# Shaping a nanobody against a Bradyrhizobium inclusion body protein

The target is an inclusion body protein from Bradyrhizobium ivorense, or possibly one domain of it.

Target sequence: MGTVDALIVVDTEGALSSGSAVDNSFLVDNNGYLGSWNEGTPTLNTVVQDGQVANWSVTPVSATGQVSITGFSGQMISTSVCKPAPQVGNPDVWSGRIESHGQFASFSYTIALSIGGRPMTLNSFIKVV

Starting nanobody: QVQLVESGGGLVQAGGSLRLSCTASGRTSEINIVAWFRQAPGKEREFLATVIWDTGVTYYMDSVKGRFTISRDKGKNTVYLQMDSLKPEDTAVYYCTAITFKGGPRFYWGQGTQVTVSS

Co-folded model of the target and the binder:
Amino acid sequence: MGTVDALIVVDTEGALSSGSAVDNSFLVDNNGYLGSWNEGTPTLNTVVQDGQVANWSVTPVSATGQVSITGFSGQMISTSVCKPAPQVGNPDVWSGRIESHGQFASFSYTIALSIGGRPMTLNSFIKVV
Amino acid sequence: QVQLVESGGGLVQAGGSLRLSCTASGRTSEINIVAWFRQAPGKEREFLATVIWDTGVTYYMDSVKGRFTISRDKGKNTVYLQMDSLKPEDTAVYYCTAITFKGGPRFYWGQGTQVTVSS
């Protein structure tokens, strides 16, 4: 069973100048999902299966940009479906195993980011299939 | 606005190599990211690798890490995907996408190039 990898790409200059990570970010995952928060996409979902390990990472679009994940919250965490934590040996990547307990549903989560030292958030979903 | 054309696909035996190209035209100065995806018959589209246009920083999915290399030539407005140690399961249509952030994130797709890996 392979991993599911989600990469969040951030225009840090745009995010800092506008105060909005939402308007300046997109997500891509290895199940072919590609979407932005601001292009009318109703909800960004990453498709997962029970027992998979999910990995999240972020990158800026410019050499001088700085962005990192600082935490996760929301339904995905409170229901214990997935509790991402910094990966041992590679703490810039956050990982968690999907433990849905037979629930085939979407679970919301919030990713907390530090963008140039400023806290911002993005909201997304995993969809257990 | 941004047009992309993939090339370099074809038939290759398992263990072989191919180099795909993705050439951009139009408003190429606005490109921030180029990525490669693939889609095999009957399967969902799969993200493979990306390169940040300004920095040259790359990201790869585990399924292709060590076998595929993404690179770009800014002078030619071209992104390459070097594919080594090809396997029959790599058979798919390969697509590039360019992502721009000016005016909000937007995605531009090529029409794809077929790669077939025979056993």
């Amino acid at each position: 069973m392979g991993t599911v990898d989600a990469l969040i790409v951030v225009d840090t200059e745009g995010a800092l100048s506008s105060g909005s990570a939402v308007d300046n970010s997109f997500l891509v995952d290895n199940n072919g999902y590609l979407g932005s928060w601001n292009e009318g996409t109703p909800t960004l979902n990453t498709v997962v299966q029970d027992g998979q390990v999910a990995n999240w990472s972020v990158t800026p679009v410019s050499a001088t940009g700085q962005v990192s994940i600082t935490g996760f919250s929301g339904q995905m965490i409170s229901t214990s479906v997935c509790k991402p934590a910094p990966q041992v040996g590679n703490p810039d990547v956050w990982s968690g195993r999907i433990e849905s307990h037979g629930q085939f549903a979407s679970f919301s989560y919030t990713i907390a980011l530090s963008i140039g030292g400023r806290p911002m958030t993005l909201n997304s979903f995993i969809k257990v299939v | 606005q941004v047009q992309l054309v993939e090339s370099g696909g074809g038939l290759v035996q398992a263990g072989g190599s191919l180099r795909l190209s993705c050439t951009a035209s139009g408003r190429t100065s606005e490109i921030n990211i180029v990525a490669w995806f693939r889609q095999a018959p009957g399967k969902e589209r799969e993200f493979l690798a990306t390169v940040i246009w300004d920095t040259g920083v790359t990201y790869y999915m585990d399924s292709v890490k060590g076998r595929f290399t993404i690179s770009r030539d800014k002078g030619k407005n071209t992104v390459y995907l070097q594919m080594d140690s090809l396997k029959p399961e790599d058979t798919a249509v390969y697509y590039c996408t360019a992502i721009t952030f000016k005016g909000g994130p937007r995605f531009y797709w090529g029409q794809g190039t077929q790669v077939t890996v025979s056993s």

The target's site combines nonpolar strand residues (Leu7, Val9, Phe26, Val28) with loops carrying Tyr33 and Val61 through Ala63, and a short helical stretch at Trp37. Numbering is sequential along each chain and follows no antibody scheme. All structures and binding effects here come from computation rather than experiment. Each round changes the baseline, the best binder so far.

## Round 1

What happens when CDR2 takes Thr50 to Val, Ile52 to Asp and Tyr59 to Leu?

The variant is predicted to bind more weakly. In the baseline, Ile52 rests on target Val61, Thr50 grazes target Leu7, and Tyr59 covers that leucine and hydrogen-bonds to target Thr59. No reliable pose emerges, and no single change can be blamed.

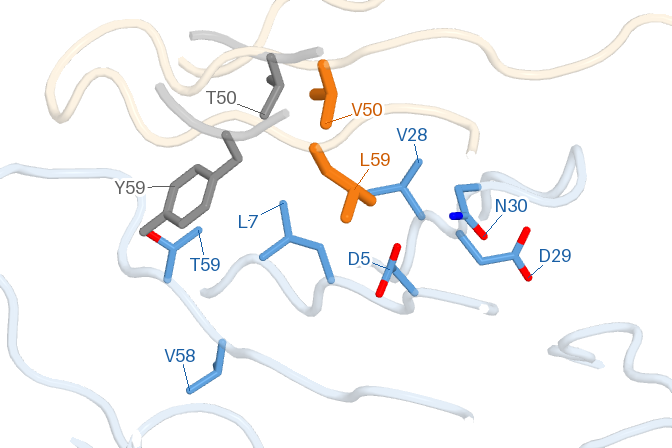
Tyr59 to Leu and Thr50 to Val, with old side chains gray, new ones orange, and target residues, including Leu7 and Thr59, blue. Only one of the repeated predictions is pictured each time, with dashes for its possible hydrogen bonds; the discussion ignores those that don't recur across predictions.

## Round 2

How does Ile52 to Glu fare alone?

It is a predicted loss. The variant cannot be placed with confidence, but isoleucine lies against target Val61, and a charged carboxylate probably makes a poor partner for that nonpolar side chain.

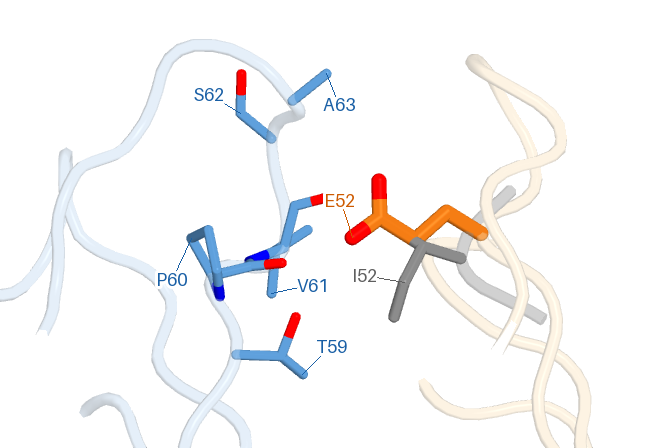
Ile52 to Glu beside target Val61 and Ser62.

## Round 3

What does Phe107 to Thr in CDR3 do?

This design is predicted to bind more tightly and becomes the baseline. The ring lay against target Phe26, Leu34 and Gly35, whereas threonine only brushes target Phe26 and Glu39. Binder Ile33 and Trp109 each lose a contact too, so the contacts do not explain the gain.

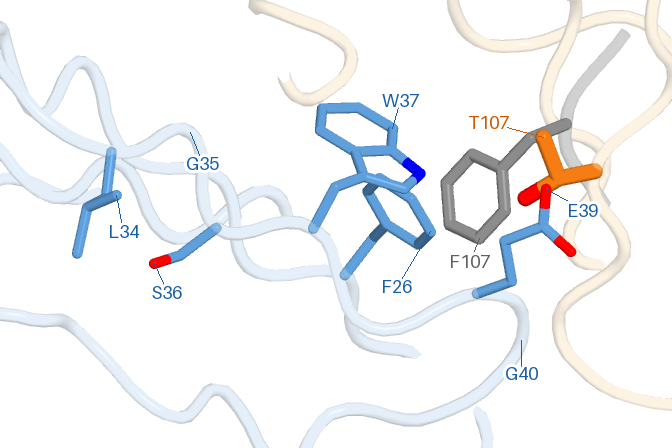
Phe107 to Thr near target Phe26, Leu34 and Glu39.

## Round 4

What follows from Asp54 to Ser, Tyr59 to Thr and Gly104 to Pro?

A large predicted loss follows, with no dependable pose. In the baseline's CDR2, Asp54 meets target Ser62 and Tyr59 meets target Leu7, while Gly104 in CDR3 has no steady partner. Shorter side chains or a proline-stiffened loop could each be responsible.

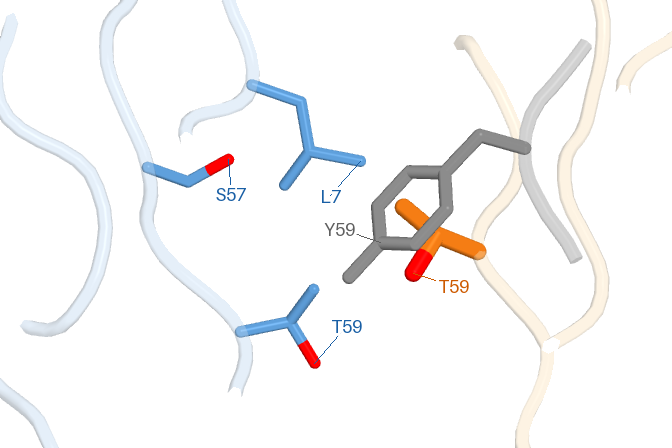
Tyr59 to Thr with target Leu7, Ser57 and Thr59.

## Round 5

Does Ile33 to Thr in CDR1 help or hurt?

The result is a far poorer predicted binder. Isoleucine sits against target Val9 and Phe26, and the variant's pose is uncertain. This particular baseline may depend on nonpolar packing that the smaller, more polar threonine cannot supply.

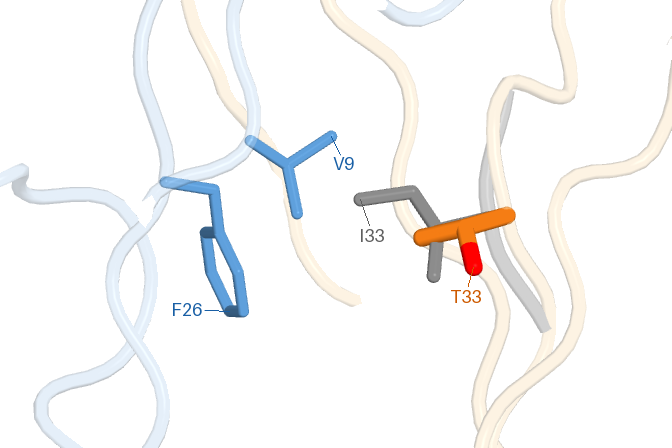
Ile33 to Thr, laid onto the earlier design's pose, with target Val9 and Phe26.

## Round 6

How do Ile33 to Met, Ile52 to Leu and Gly104 to Ser work together?

They are expected to make a weaker binder. Met33 keeps target Val9 but loses Phe26. Ile52 now packs against target Val9, Thr59 and Val61, whereas leucine merely skims Pro60 and Val61. Ser104 adds only faint contacts. Side-chain shape may matter here as well as hydrophobicity.

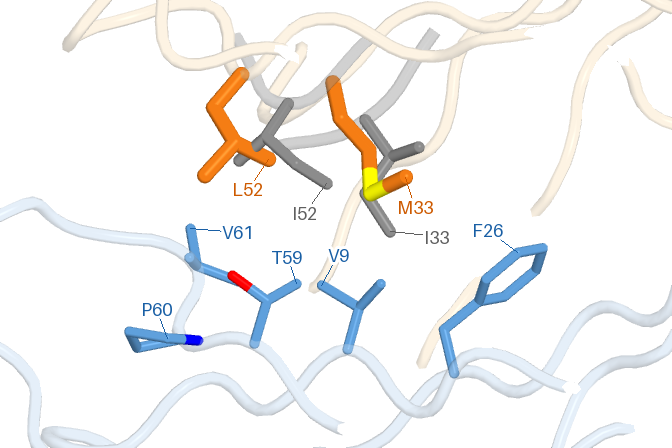
Ile52 to Leu and Ile33 to Met near target Val9, Phe26 and Val61.

## Round 7

What about Ile52 to Tyr, Tyr59 to His and Phe101 to His?

The variant is predicted to bind much more weakly, and its pose is unresolved. All three original residues touch nonpolar groups, with Phe101 of CDR3 nestled among target Asp11, Asn24, Ser25, Phe26 and Val61. More polar rings may suit these spots poorly, though the effects cannot be separated.

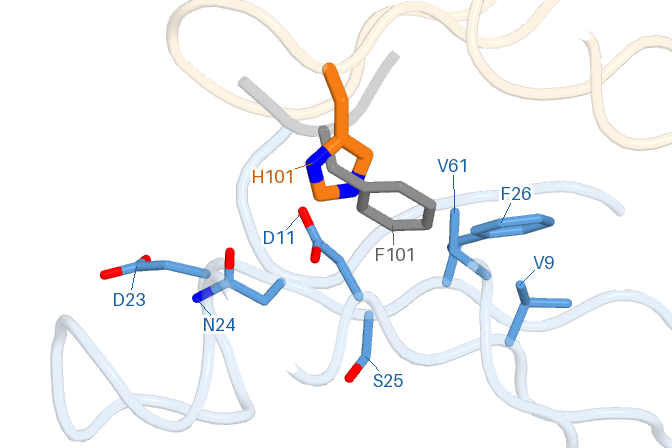
Phe101 to His among target Asp11, Asn24, Phe26 and Val61.

## Round 8

What is the effect of Phe101 to Ile by itself?

It gives a poorer predicted binder. Isoleucine retains target Asp11, Asn24 and Phe26 but gives up Ser25 and Val61. The broad, flat ring probably fills this spot more completely than a branched chain.

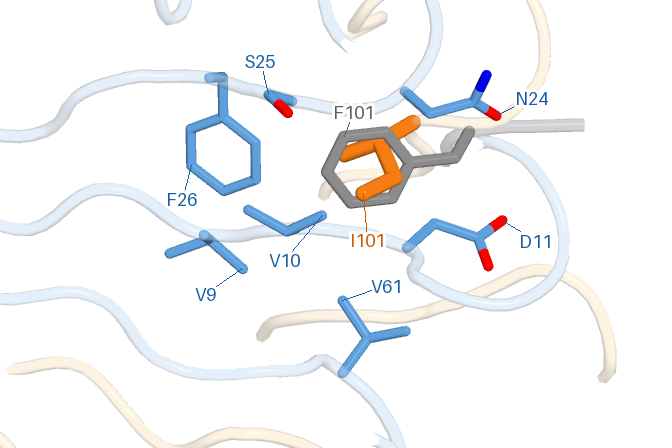
Phe101 to Ile with target Ser25, Phe26 and Val61.

## Round 9

Where do Asp54 to Glu, Tyr59 to Val and Gly104 to Lys lead?

Predicted binding is about the same, so the baseline stays. Glu54 reaches target Ala63 as well as Ser62, Val59 trades target Leu7 for Val28, and Lys104 makes only glancing contacts. Binder Thr55 loses target Ser62. Small gains and losses may cancel.

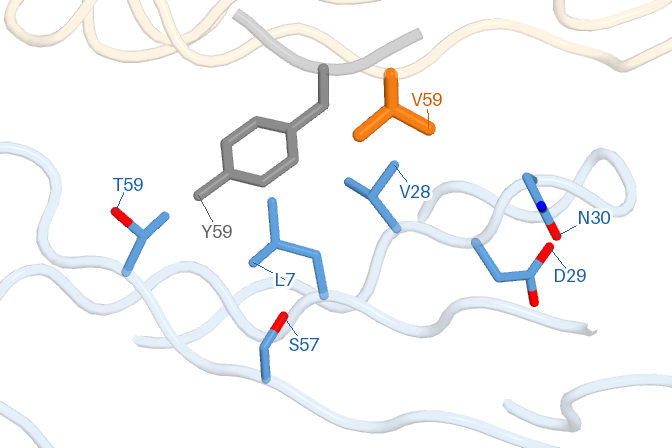
Tyr59 to Val near target Leu7 and Val28.

## Round 10

What does adding a hydroxyl, with Phe101 to Tyr, do?

The design is expected to be a weaker binder. Tyrosine gains a hydrogen bond to the backbone of target Val9 and keeps most of the packing, but loses target Ser25. The bond may not repay the cost of accommodating the hydroxyl and stripping away its water.

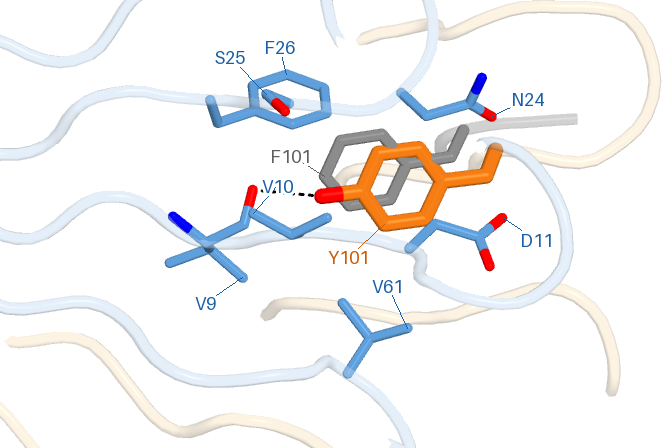
Phe101 to Tyr beside target Val9, Ser25 and Phe26.

## Round 11

How does the binder respond to Ile99 to Phe, Phe101 to Met and Gly104 to Thr, all in CDR3?

The predicted loss is large, and no trustworthy pose remains. Both Ile99 and Phe101 lean on target Phe26 in the baseline. Enlarging one while removing the other's ring plausibly spoils that fit, though losing glycine's flexibility could contribute.

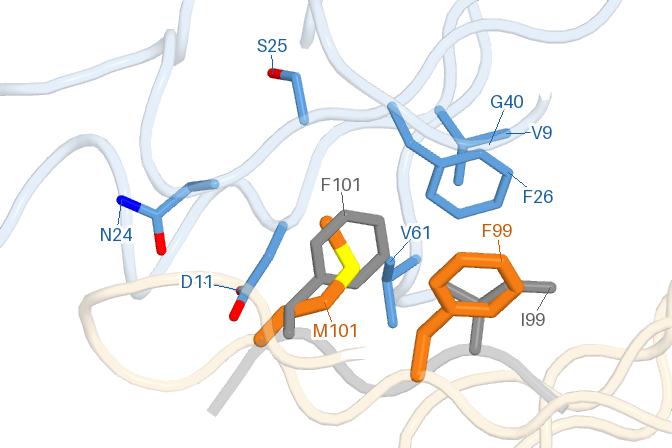
Phe101 to Met and Ile99 to Phe around target Phe26 and Val61.

## Round 12

What comes of Ile52 to Val, Asp54 to Glu and Val57 to Tyr in CDR2?

They bring a predicted gain, and all three are carried forward. Val52 keeps only target Val61, but the longer Glu54 adds a hydrogen bond to the backbone of target Ala63. Tyr57 reaches target Leu7 and Thr59, where valine had no steady contact. The added reach may outweigh the lost packing.

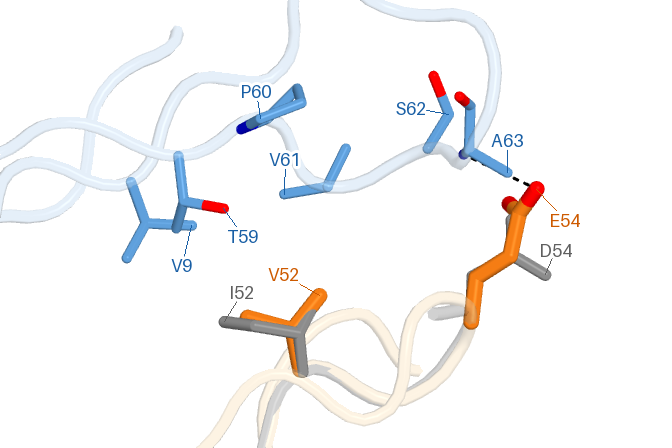
Ile52 to Val and Asp54 to Glu along target Val61, Ser62 and Ala63.

## Round 13

What happens with Ile33 to Thr, Val34 to Met and Thr107 to Glu?

The combination is a better predicted binder and becomes the baseline. Thr33 gives up packing against target Val9, Phe26 and Trp37 for light touches, and neighboring Met34 has no steady target contact. The pose shifts, however: Glu107 and framework Phe37 settle against target Tyr33, and binder Asp62 hydrogen-bonds to target Thr3. Ile33 to Thr hurt in round 5, so its effect apparently depends on the surrounding sequence and pose.

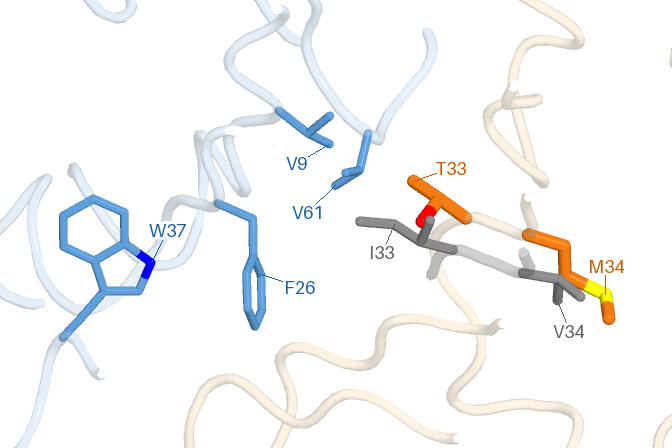
Ile33 to Thr and Val34 to Met with target Val9, Phe26, Trp37 and Val61.

## Round 14

How does Ile99 to Gln compare?

It is predicted to bind more weakly. Isoleucine spans target Phe26 and Tyr33, while glutamine keeps only Phe26. Binder Phe37 and Trp109 also lose target Tyr33, suggesting that a nonpolar residue here helps organize the aromatic cluster.

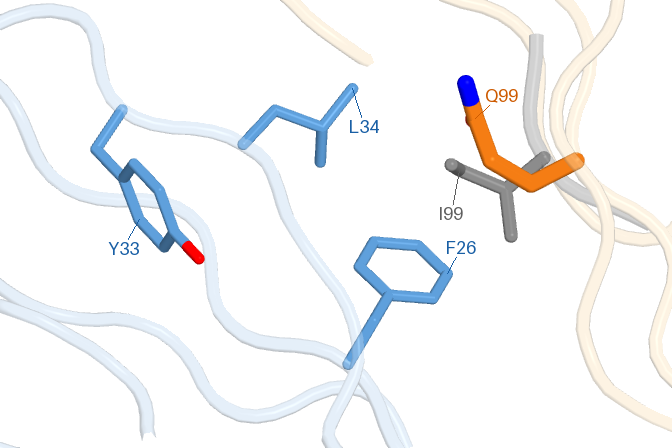
Ile99 to Gln beside target Phe26, Tyr33 and Leu34.

## Round 15

What results from Thr55 to Trp, Tyr59 to Val and Ile99 to Gly?

This is expected to be a much weaker binder. In CDR2, Trp55 keeps target Ser62 and Ala63, and Val59 touches target Leu7 and Val28. Gly99 loses both target Phe26 and Tyr33, and the pose moves. That missing side chain is a likely cause, although it is not tested alone.

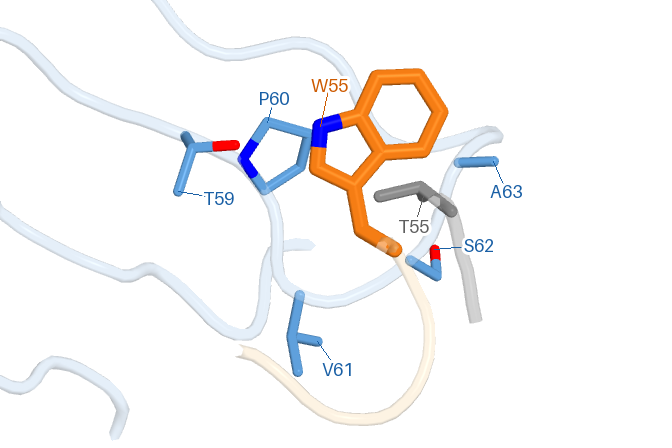
Thr55 to Trp near target Ser62 and Ala63.

## Round 16

How do Ala35 to Thr, Thr55 to Ile and Glu107 to Tyr fare?

Together they give a predicted loss. Thr35 in CDR1 grazes target Leu34 instead of Tyr33, and Ile55 keeps the same partners. Tyr107 leaves target Tyr33 for Leu34 and hydrogen-bonds to target Ser36 and Glu39. The pose shifts, and the new bonds may not make up for lost packing around target Tyr33.

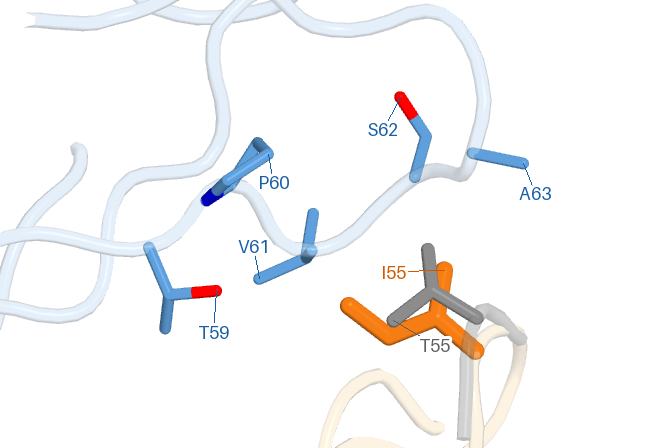
Thr55 to Ile alongside target Val61, Ser62 and Ala63.

## Round 17

What do Phe101 to Leu, Pro105 to Lys and Arg106 to Tyr do in CDR3?

Predicted binding is essentially unchanged, and the baseline stands. Leu101 loses target Val9, Ser25 and Val61, while Tyr106 has no steady partner. Lys105 keeps proline's contact with target Trp37 and adds hydrogen bonds to the backbone of target Val22 and Ser25, perhaps offsetting the missing ring.

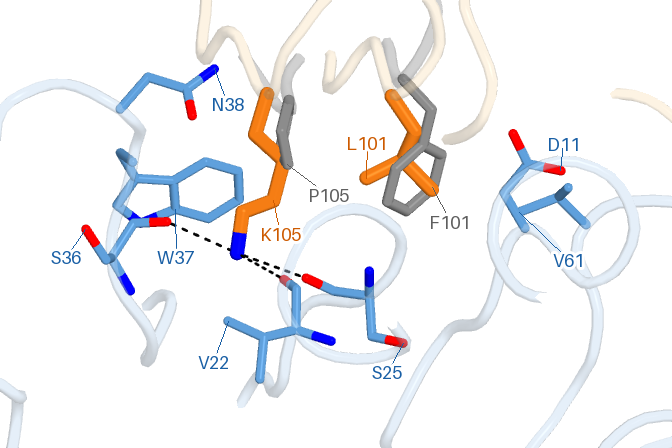
Phe101 to Leu and Pro105 to Lys with target Val22, Ser25, Trp37 and Val61.

## What the target wants

The best design comes from round 13 and is predicted to bind far more tightly than the start, with a confidently modelled interface. Its new residues are Thr33, Met34, Val52, Glu54, Tyr57 and Glu107.

Final sequence: QVQLVESGGGLVQAGGSLRLSCTASGRTSEINTMAWFRQAPGKEREFLATVVWETGYTYYMDSVKGRFTISRDKGKNTVYLQMDSLKPEDTAVYYCTAITFKGGPREYWGQGTQVTVSS

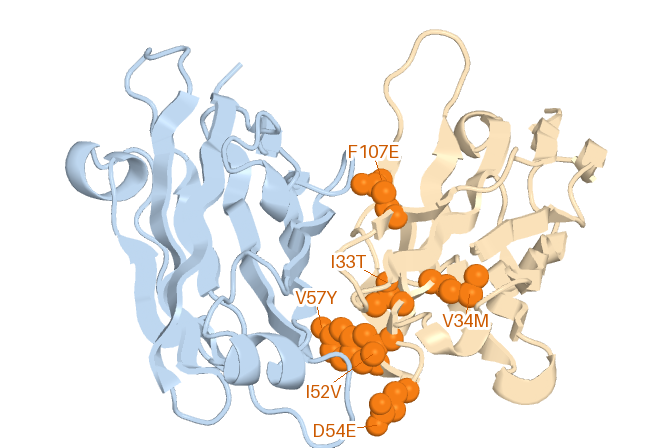
The final complex, with the target pale blue, the binder pale orange, and side chains that differ from the start as orange spheres.

The predictions favor a nonpolar core in CDR3: phenylalanine at binder position 101, reaching target Val9, Phe26 and Val61, and isoleucine at 99, bridging target Phe26 and Tyr33. Binder Phe37, Thr97, Glu107 and Trp109 also gather around that tyrosine, while framework Phe47 lies along target Val28 through Asn30.

In CDR2, they favor a branched nonpolar residue at 52 against target Val61, together with Glu54 reaching the target backbone and Tyr57 covering target Leu7 and Thr59. The support for Val52, Glu54 and Tyr57 applies to them as a set, as it does for Thr33, Met34 and Glu107.

The predictions argue against an acid at binder position 52, a polar or absent side chain at 99, and isoleucine or tyrosine at 101. Designs with an aromatic ring at 107 also fare worse than those they are compared with, and Thr33 is best avoided without the changes that accompany it in the final design.